# Engineering a Nanobody Against a Sel1 Repeat Protein

The target is a Sel1 repeat protein from Alphaproteobacteria.

Target sequence: MSFIAQIDDQMEQIIRLVHVDRAQGLKALQRLAEQGDRSAIDFLGRYLSEEEETTDLALPWLRKADEFASPDAAWNLAMIARGRGSVDEMRHWIDRAADLGEEDAAAIRENNYDVDAFLASLSE

Starting nanobody, numbered sequentially rather than by an antibody scheme: QLQLVESGGGLVQAGGSLRLSCTASGSTSSEGWFRQGPGKEREFVAYIFVSDGATYYADSVKGRFTISRDNAKNTLYLQMNSLKSEDTAVYYCAAIPRDNPGLTVWGKGTRVTVSS

Folding the sequences together gives this model.
Amino acid sequence: MSFIAQIDDQMEQIIRLVHVDRAQGLKALQRLAEQGDRSAIDFLGRYLSEEEETTDLALPWLRKADEFASPDAAWNLAMIARGRGSVDEMRHWIDRAADLGEEDAAAIRENNYDVDAFLASLSE
Amino acid sequence: QLQLVESGGGLVQAGGSLRLSCTASGSTSSEGWFRQGPGKEREFVAYIFVSDGATYYADSVKGRFTISRDNAKNTLYLQMNSLKSEDTAVYYCAAIPRDNPGLTVWGKGTRVTVSS
């Protein structure tokens, strides 16, 4: 269950650059995100949230993507809260993601916010 | 050290389909497909974040290619449909290792040739 995101030529070049020269790629990505480009904001938030040491840097970008009603951003914020043991915050973001149309979040909310059970079911 | 092994390239007729595979030897945070056509720079094709499965596609492949992952086999896929001559390229799997996010690991590449 994945959203298909459309990106333009500039983002394609930046994603390539991130993998060729990470420092320069992240600098270009951050600049585009600071200009309000929604694809850049979304990608930067996800990229930074994949590793524990950069997760705090991801939060402002994920919050900004949520302002654009990104269900993926709300989902990521829920998963970050879960990993930190912040149960009330996790449930808040699961509700937000479900309200924005995220299907996994809706299923989890209906199953008493049991994220572990849901993730285990994906391995079947 | 994380290793990536690609397979599935070959010769295919325009309009045809092909599936590429990339098996990772370790844990990754994100994975992608890139390609390099004759006389061109390596370009982005498709990307997936492992934790939530979010995907991104270059505009030139949207609707024709599908990136996916089998988490149990630690294997990344690229399903390529409605192939065109401009899809002819060496396709590379790339991944960000979970334990070393400052480093991109690349596969050796698998060649796809689309004949008219």
């Amino acid at each position: 269950m994945s959203f298909i995101a459309q990106i333009d030529d500039q983002m394609e070049q930046i994603i390539r650059l991130v993998h060729v020269d990470r420092a320069q790629g992240l600098k270009a990505l951050q600049r585009l995100a600071e200009q309000g480009d929604r694809s850049a904001i979304d990608f930067l938030g996800r990229y930074l949230s994949e590793e524990e040491e950069t997760t705090d840097l991801a939060l402002p970008w994920l919050r900004k993507a949520d302002e654009f009603a990104s269900p993926d951003a709300a989902w990521n914020l829920a998963m970050i809260a879960r990993g930190r043991g912040s149960v009330d915050e996790m449930r808040h973001w699961i509700d937000r993601a479900a309200d924005l149309g995220e299907e996994d979040a809706a299923a989890i909310r209906e199953n008493n916010y049991d994220v572990d059970a849901f993730l285990a079911s994906l391995s079947e | 050290q994380l290793q990536l092994v690609e397979s599935g390239g070959g010769l295919v007729q325009a309009g045809g389909s092909l599936r590429l595979s990339c098996t990772a030897s370790g844990s990754t945070s994100s994975e992608g497909w890139f390609r390099q056509g004759p006389g061109k720079e390596r370009e982005f094709v498709a990307y997936i974040f492992v934790s939530d499965g979010a995907t991104y596609y270059a505009d030139s492949v949207k609707g024709r290619f599908t990136i996916s992952r089998d988490n149990a086999k630690n294997t990344l896929y690229l399903q390529m449909n409605s192939l065109k001559s401009e899809d002819t390229a060496v396709y590379y799997c790339a991944a960000i290792p979970r334990d070393n996010p400052g480093l991109t690991v690349w596969g050796k590449g698998t060649r796809v040739t689309v004949s008219s």

All structures and binding outcomes described here are computed predictions, and none comes from an experiment.

## Candidate 1: S51T, A54T

Together, S51T and A54T greatly decrease predicted affinity. In the starting binder, Ser51 hydrogen-bonds to target Glu50, and Ala54 rests against target Arg46. Branched threonines might crowd these sites, but the candidate cannot be placed reliably on the target, so the cause is uncertain. The starting design remains the baseline.

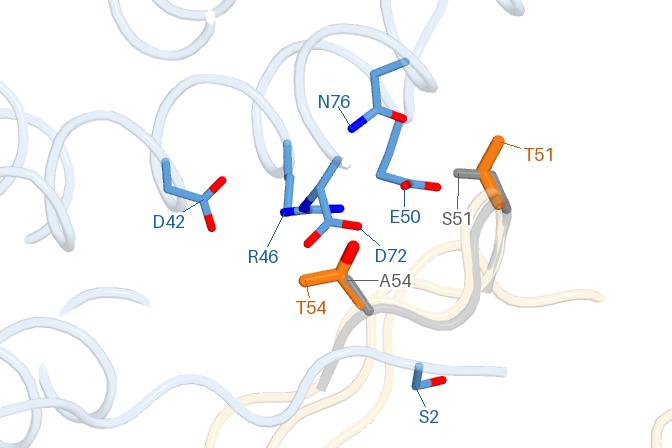
S51T and A54T overlaid on the baseline pose near target Arg46 and Glu50, with old side chains gray, new ones orange and target residues blue. These views use one predicted model apiece and draw its polar contacts as dashes; only those that persist from model to model count as bonds in the text.

## Candidate 2: S29A, D52G, G53F, A54T

Combining S29A, D52G, G53F and A54T gives a better predicted binder. Whereas Gly53 offers only a backbone hydrogen bond to target Ser2, Phe53 lies against target Asp72, Trp75, Glu102 and Asp104, and its backbone bonds to target Phe3 and Asp72. Thr54 leaves target Arg46 to touch Ala5 and hydrogen-bond to Asp72, while Ala29 keeps the contact with target Glu50.

Removing Asp52 sacrifices a salt bridge to target Arg46 and a hydrogen bond to Asn76, but also takes a negative charge away from Glu50. The new aromatic packing plausibly outweighs the lost bonds, although no change is tested alone. All four enter the baseline.

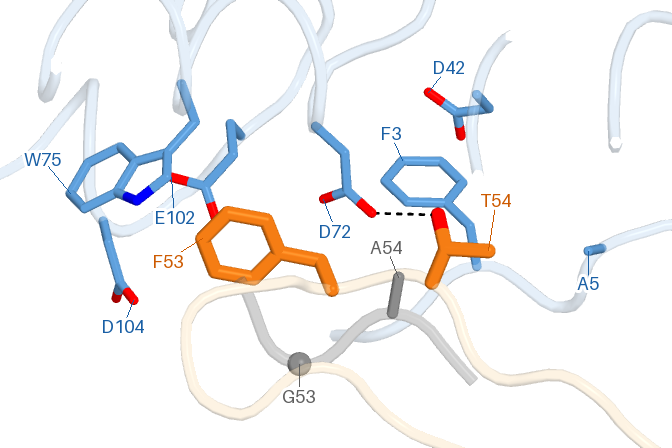
G53F and A54T near target Phe3, Asp72 and Trp75, with the earlier binder overlaid on the candidate's pose.

## Candidate 3: F53D, I96V

F53D with I96V produces a large predicted loss, and no dependable pose emerges. Aspartate would replace a ring with a negative charge beside target Asp72, Glu102 and Asp104, suggesting repulsion. Valine may also weaken the packing of Ile96 against target His19 and Tyr47.

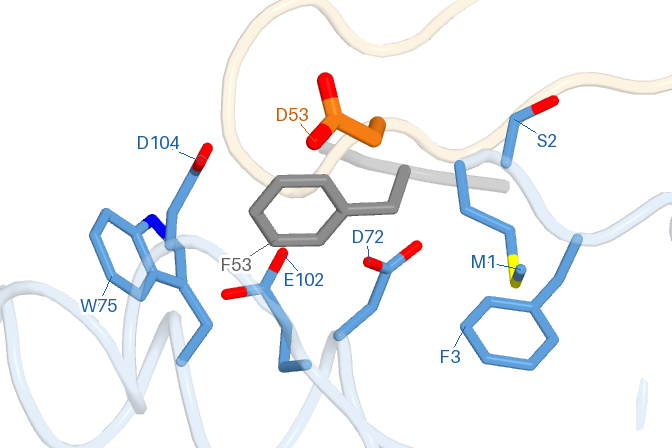
F53D overlaid on the baseline pose near target Asp72, Trp75, Glu102 and Asp104.

## Candidate 4: V50I, P97E, D99N

Predicted affinity increases with V50I, P97E and D99N. None of the old residues contacts the target steadily. Now Asn99 makes a backbone hydrogen bond to target Glu51, Glu97 grazes the same residue, and Ile50 still has no stable partner. Neutralizing position 99 may ease the approach to this acidic patch, but Glu97 adds a charge nearby, so that explanation is incomplete. This candidate becomes the baseline.

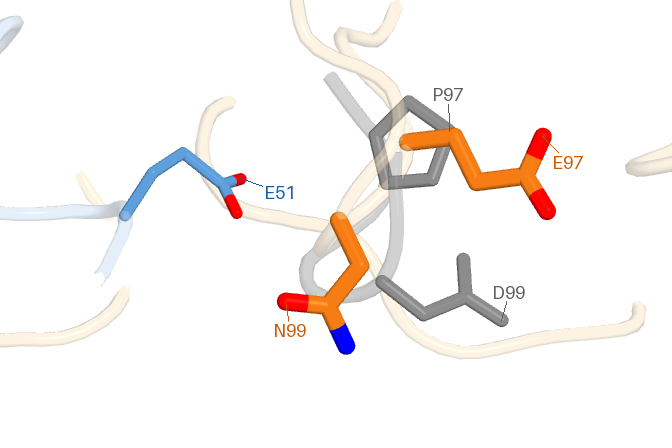
D99N and P97E beside target Glu51.

## Candidate 5: G52D, F53G, R98A

G52D, F53G and R98A are expected to reduce affinity sharply. Asp52 regains its bonds to target Arg46 and Asn76 but sits near the like charge of Asp72. Gly53 gives up the packing on target Trp75 and Glu102, and Ala98 loses the arginine's salt bridge and hydrogen bond to target Glu50. The restored bonds apparently cannot compensate.

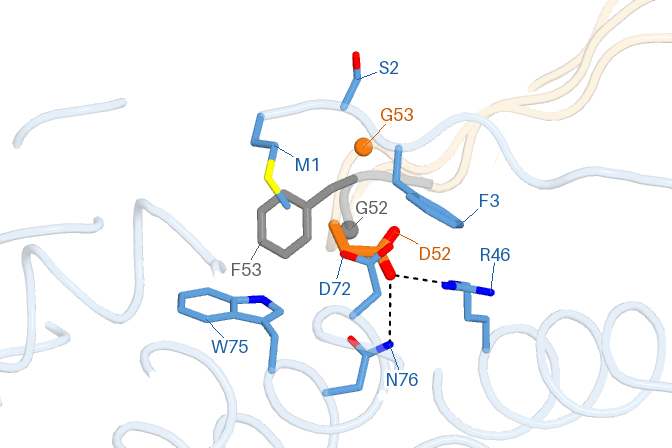
F53G and G52D near target Arg46, Asp72, Trp75 and Asn76.

## Candidate 6: Y47S, F49A, S51Y

With Y47S, F49A and S51Y, the nanobody is a far poorer predicted binder, and its placement is uncertain. In the baseline, binder Tyr47 and Phe49 together cover target Ile15, His19, Phe43, Arg46 and Tyr47. Removing both rings probably hollows out this patch, while a bulky Tyr51 may disrupt the serine's bond to target Glu50.

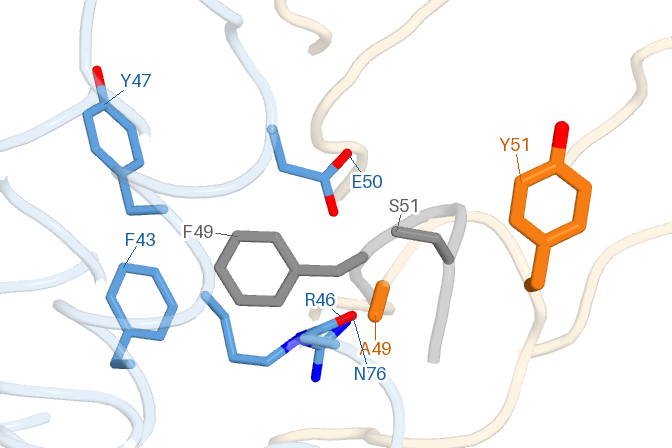
S51Y and F49A overlaid on the baseline pose near target Phe43, Arg46, Tyr47 and Glu50.

## Candidate 7: F53L, Y56F, I96W, E97Y

The set F53L, Y56F, I96W and E97Y strongly reduces predicted binding. Without a trustworthy pose, only the baseline offers clues. Leucine presents no flat ring to target Trp75, and Phe56 lacks the hydroxyl that can bond to target Asp42. Large aromatics at 96 and 97 might also crowd target His19 and Glu51.

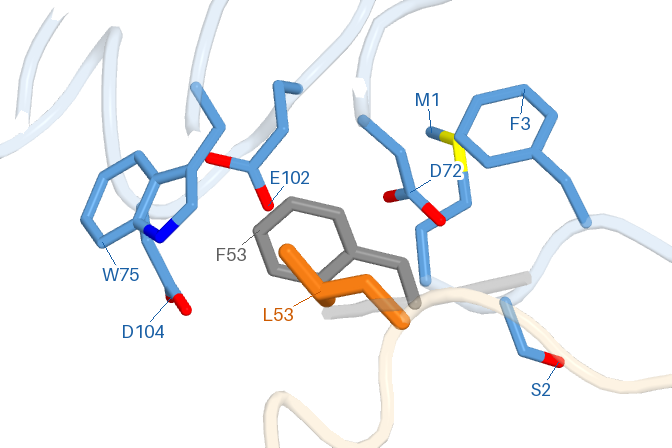
F53L overlaid on the baseline pose near target Phe3, Asp72 and Trp75.

## Candidate 8: G52D, N99D, G102S

A large predicted loss follows G52D, N99D and G102S, and the complex is not modelled with confidence. Both glycines make only glancing contacts in the baseline. The aspartates would lie near target Asp72 and Glu51, so repulsion is a plausible cause even with Phe53 intact.

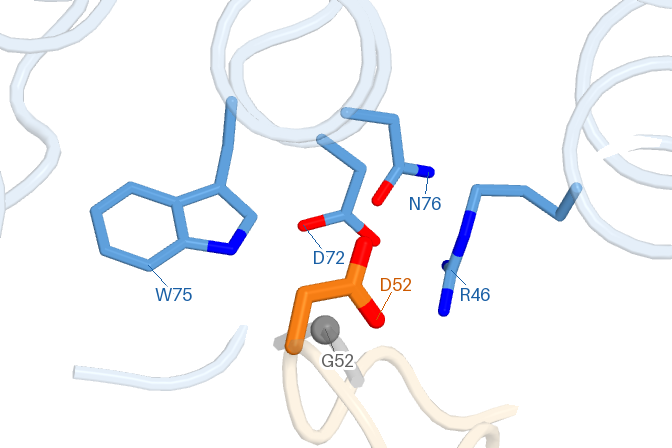
G52D overlaid on the baseline pose near target Arg46, Asp72 and Asn76.

## Candidate 9: A29S, G52D, F53G, N99D

The reversions A29S, G52D, F53G and N99D decrease predicted affinity steeply. Ser29 gains a hydrogen bond to target Glu51, and Asp52 pairs with target Arg46. However, Gly53 loses the packing around target Trp75, and Asp99 no longer holds Glu51. As in candidate 5, the recovered polar contacts seem worth less than those surrendered.

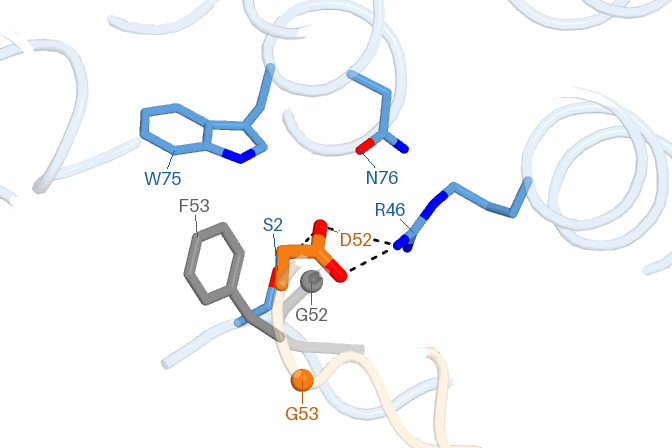
F53G and G52D near target Arg46 and Trp75, with the baseline overlaid on the candidate's pose.

## Candidate 10: F49D, G52Q

Predicted binding is greatly reduced by F49D and G52Q, which leave no reliable pose. Binder Phe49 normally lies against target Phe43, Arg46 and Tyr47, and burying a carboxylate there is probably costly despite the nearby arginine. Glutamine may also need more room than position 52 allows.

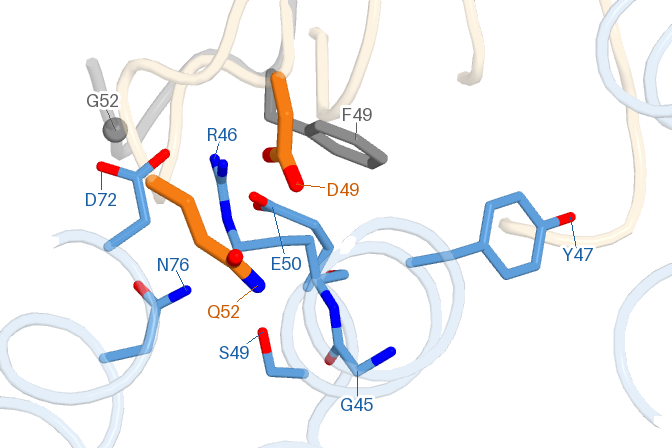
F49D and G52Q overlaid on the baseline pose near target Arg46, Tyr47 and Glu50.

## Candidate 11: G52D, F53S, R98A, N99D

G52D, F53S, R98A and N99D make a much poorer predicted binder whose contacts cannot be assigned. The changes remove the ring facing target Trp75 and the arginine paired with target Glu50. They also make the binder more negative, which likely suits this acidic surface badly.

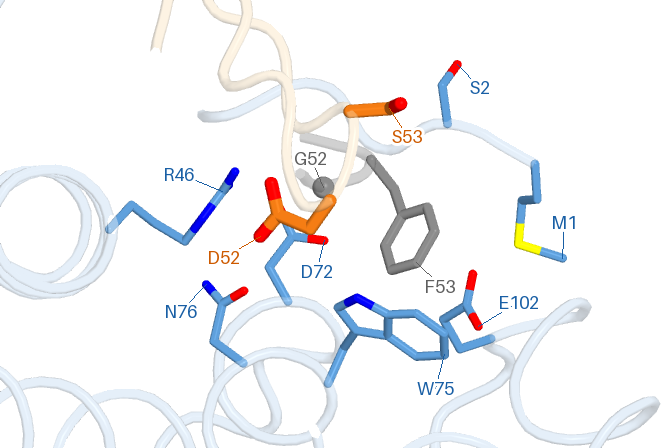
F53S and G52D overlaid on the baseline pose near target Asp72, Trp75 and Glu102.

## Candidate 12: Y47F, F53I

Y47F and F53I are expected to reduce affinity. Binder Phe47 preserves the tyrosine's packing but cannot hydrogen-bond to target His19. Ile53 keeps the backbone bond to target Phe3 yet no longer reaches Trp75 or Glu102. Hydrophobicity alone thus appears insufficient at one or both positions.

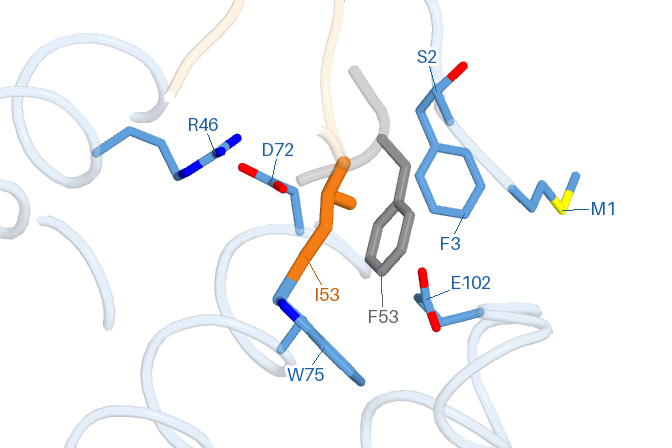
F53I near target Phe3, Asp72, Trp75 and Glu102.

## Candidate 13: S51Y, F53R, T104Q

Predicted affinity decreases with S51Y, F53R and T104Q. Arg53 finds a salt bridge to target Glu103 but abandons Trp75. Tyr51 exchanges the hydrogen bond to target Glu50 for a backbone bond to Arg46, and Gln104 loses the threonine's bond to the backbone of target His19. The added charge pair seemingly fails to offset these losses.

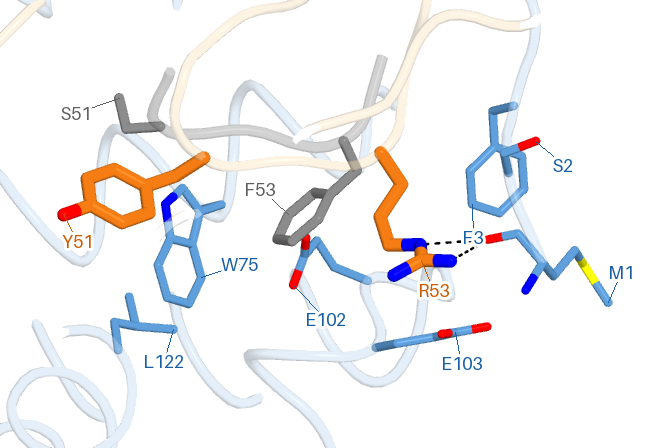
F53R and S51Y with target Phe3, Trp75, Glu102 and Glu103.

## Candidate 14: A29G, G52D, F53G

A29G, G52D and F53G bring a large predicted loss, with no well-defined binding mode. The glycines remove side chains that touch target Glu50 and Trp75, and they may make the loops more flexible. Asp52 would again place a negative charge near target Asp72.

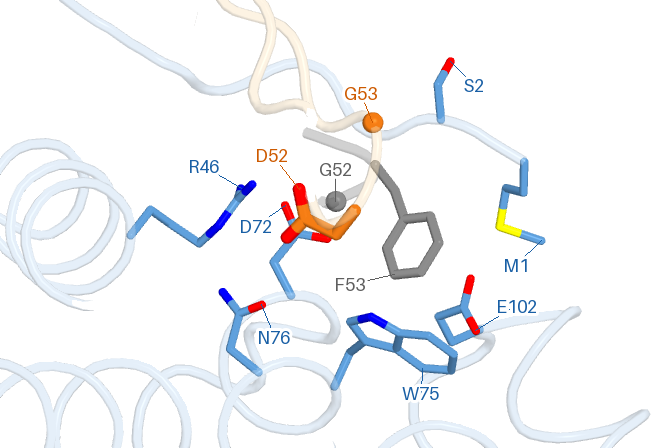
F53G and G52D overlaid on the baseline pose near target Arg46, Asp72 and Trp75.

## Candidate 15: I50V, Y56G, I96L

After I50V, Y56G and I96L, predicted binding is severely reduced and the pose is unresolved. In the baseline, Tyr56 nestles among target Ala5, Ile7, Ile15 and Phe43 and hydrogen-bonds to Asp42. Emptying that site is the likeliest cause, although the two conservative changes may contribute.

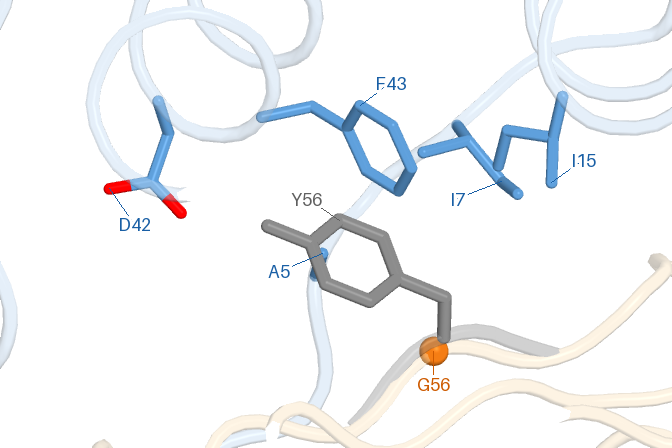
Y56G overlaid on the baseline pose among target Ala5, Ile7, Ile15, Asp42 and Phe43.

## Candidate 16: Y47F, F53N, I96Y, G102T

The candidate carrying Y47F, F53N, I96Y and G102T is a poorer predicted binder. Tyr96 extends its packing to target Val18 and Arg22, while Thr102 makes no lasting contact. Asn53 hydrogen-bonds to target Glu102 but leaves Trp75, and Phe47 again lacks the bond to target His19. Any benefit of Tyr96 may be masked by these losses.

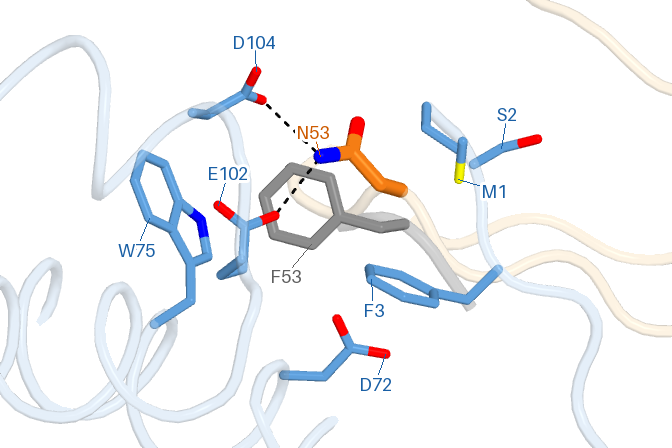
F53N near target Phe3, Trp75 and Glu102.

## Candidate 17: F53G, T54A, E97P, N99D

Restoring starting residues through F53G, T54A, E97P and N99D greatly decreases predicted affinity. No convincing pose results. The changes probably undo both the grip of Phe53 and Thr54 around target Asp72 and the approach of Glu97 and Asn99 to target Glu51.

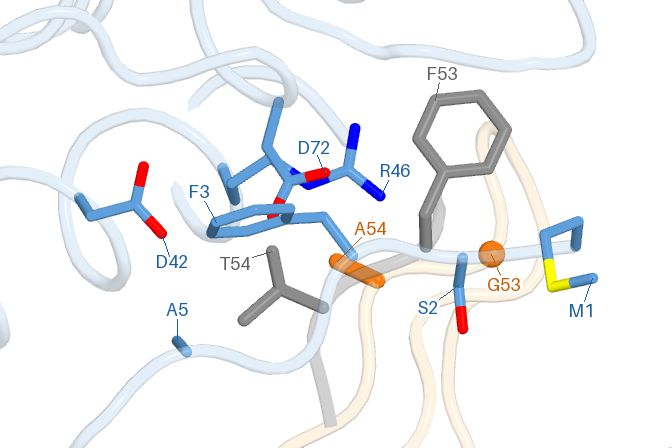
F53G and T54A near target Phe3, Ala5, Arg46 and Asp72.

## Candidate 18: G52D, F53G, N100R

G52D, F53G and N100R yield a predicted loss. Asp52 bonds to target Arg46 and Asn76, but the Phe53 packing disappears and Thr54 shifts from target Ala5 toward Arg46. The loss is smaller than in candidates 5, 9 and 14, which share the first two changes. Arg100 has no steady partner to explain this, although its charge may suit the acidic target.

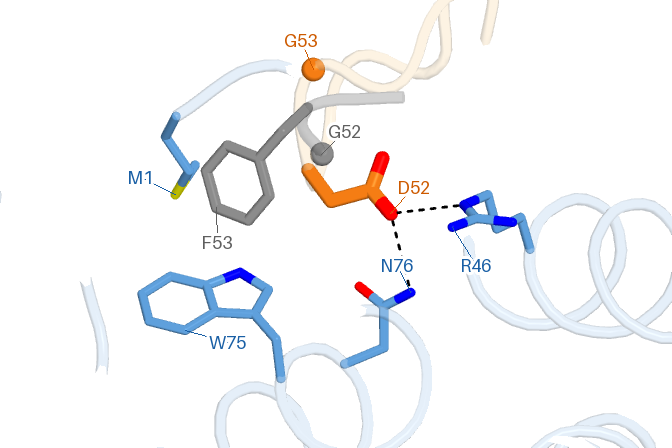
F53G and G52D near target Arg46, Trp75 and Asn76, with the baseline overlaid on the candidate's pose.

## Candidate 19: E31M, G102E

E31M and G102E are expected to enhance affinity. Direct contacts do not explain why: neither residue at 31 engages the target steadily, and binder Glu102, like the glycine, only brushes target Arg22.

Elsewhere, binder Ser30 and Ile50 gain hydrogen bonds to target Glu50, while Arg98 loses its salt bridge there. Phe53 also loses its backbone bond to target Phe3 and its packing on Asp72. The benefit may therefore come from an adjustment of the loops. Both changes are kept.

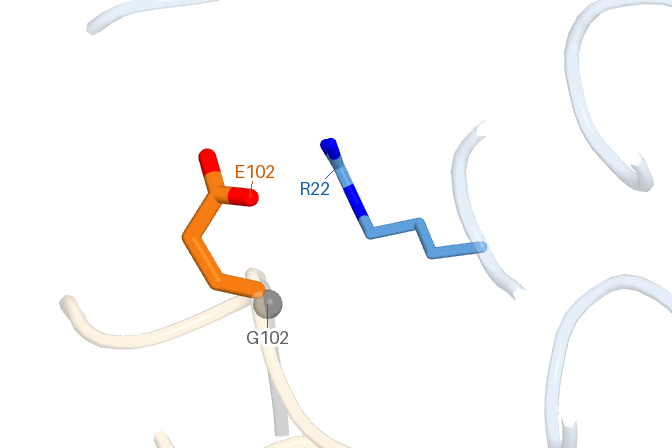
G102E beside target Arg22.

## The final design and the target's preferences

Candidate 19 is the best design overall and a far better predicted binder than the start. It carries S29A, E31M, V50I, D52G, G53F, A54T, P97E, D99N and G102E.

Final sequence: QLQLVESGGGLVQAGGSLRLSCTASGSTASMGWFRQGPGKEREFVAYIFISGFTTYYADSVKGRFTISRDNAKNTLYLQMNSLKSEDTAVYYCAAIERNNPELTVWGKGTRVTVSS

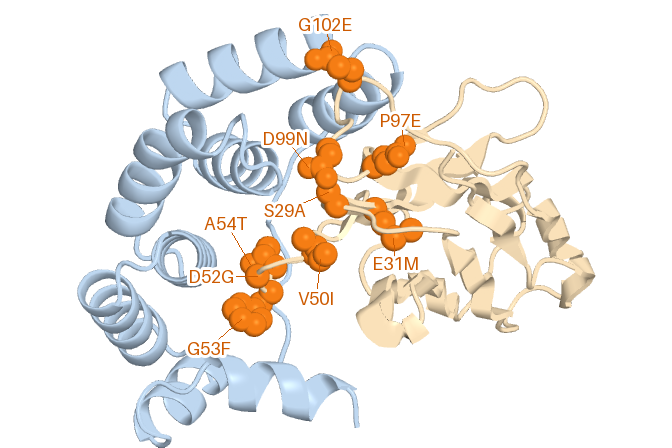
The whole final complex, with the target pale blue, the binder pale orange and side chains that differ from the start as orange spheres.

Because the changes come in groups, preferences at single positions are inferences. The predictions favor an aromatic core of binder Tyr47, Phe49 and Tyr56 around target Phe43, with a hydroxyl at 47 for target His19. Binder Phe34, Ile96, Thr104 and Trp106 also surround that histidine, and Glu41 pairs with target Arg16.

In the loop facing target Asp72 and Trp75, they favor glycine at 52, phenylalanine at 53 and threonine at 54, with the Thr55 backbone bonded to target Phe3 and Ala5. Near target Glu50 and Glu51, they favor hydrogen-bonding partners such as Ser30, Ser51 in the earlier baselines, Arg98 and a neutral Asn99.

The predictions disfavor combinations that strip away the core rings or put aspartate at 49, 52, 53 or 99. Every candidate that replaces Phe53, whether with an aliphatic, polar, charged or minimal residue, is a poorer predicted binder.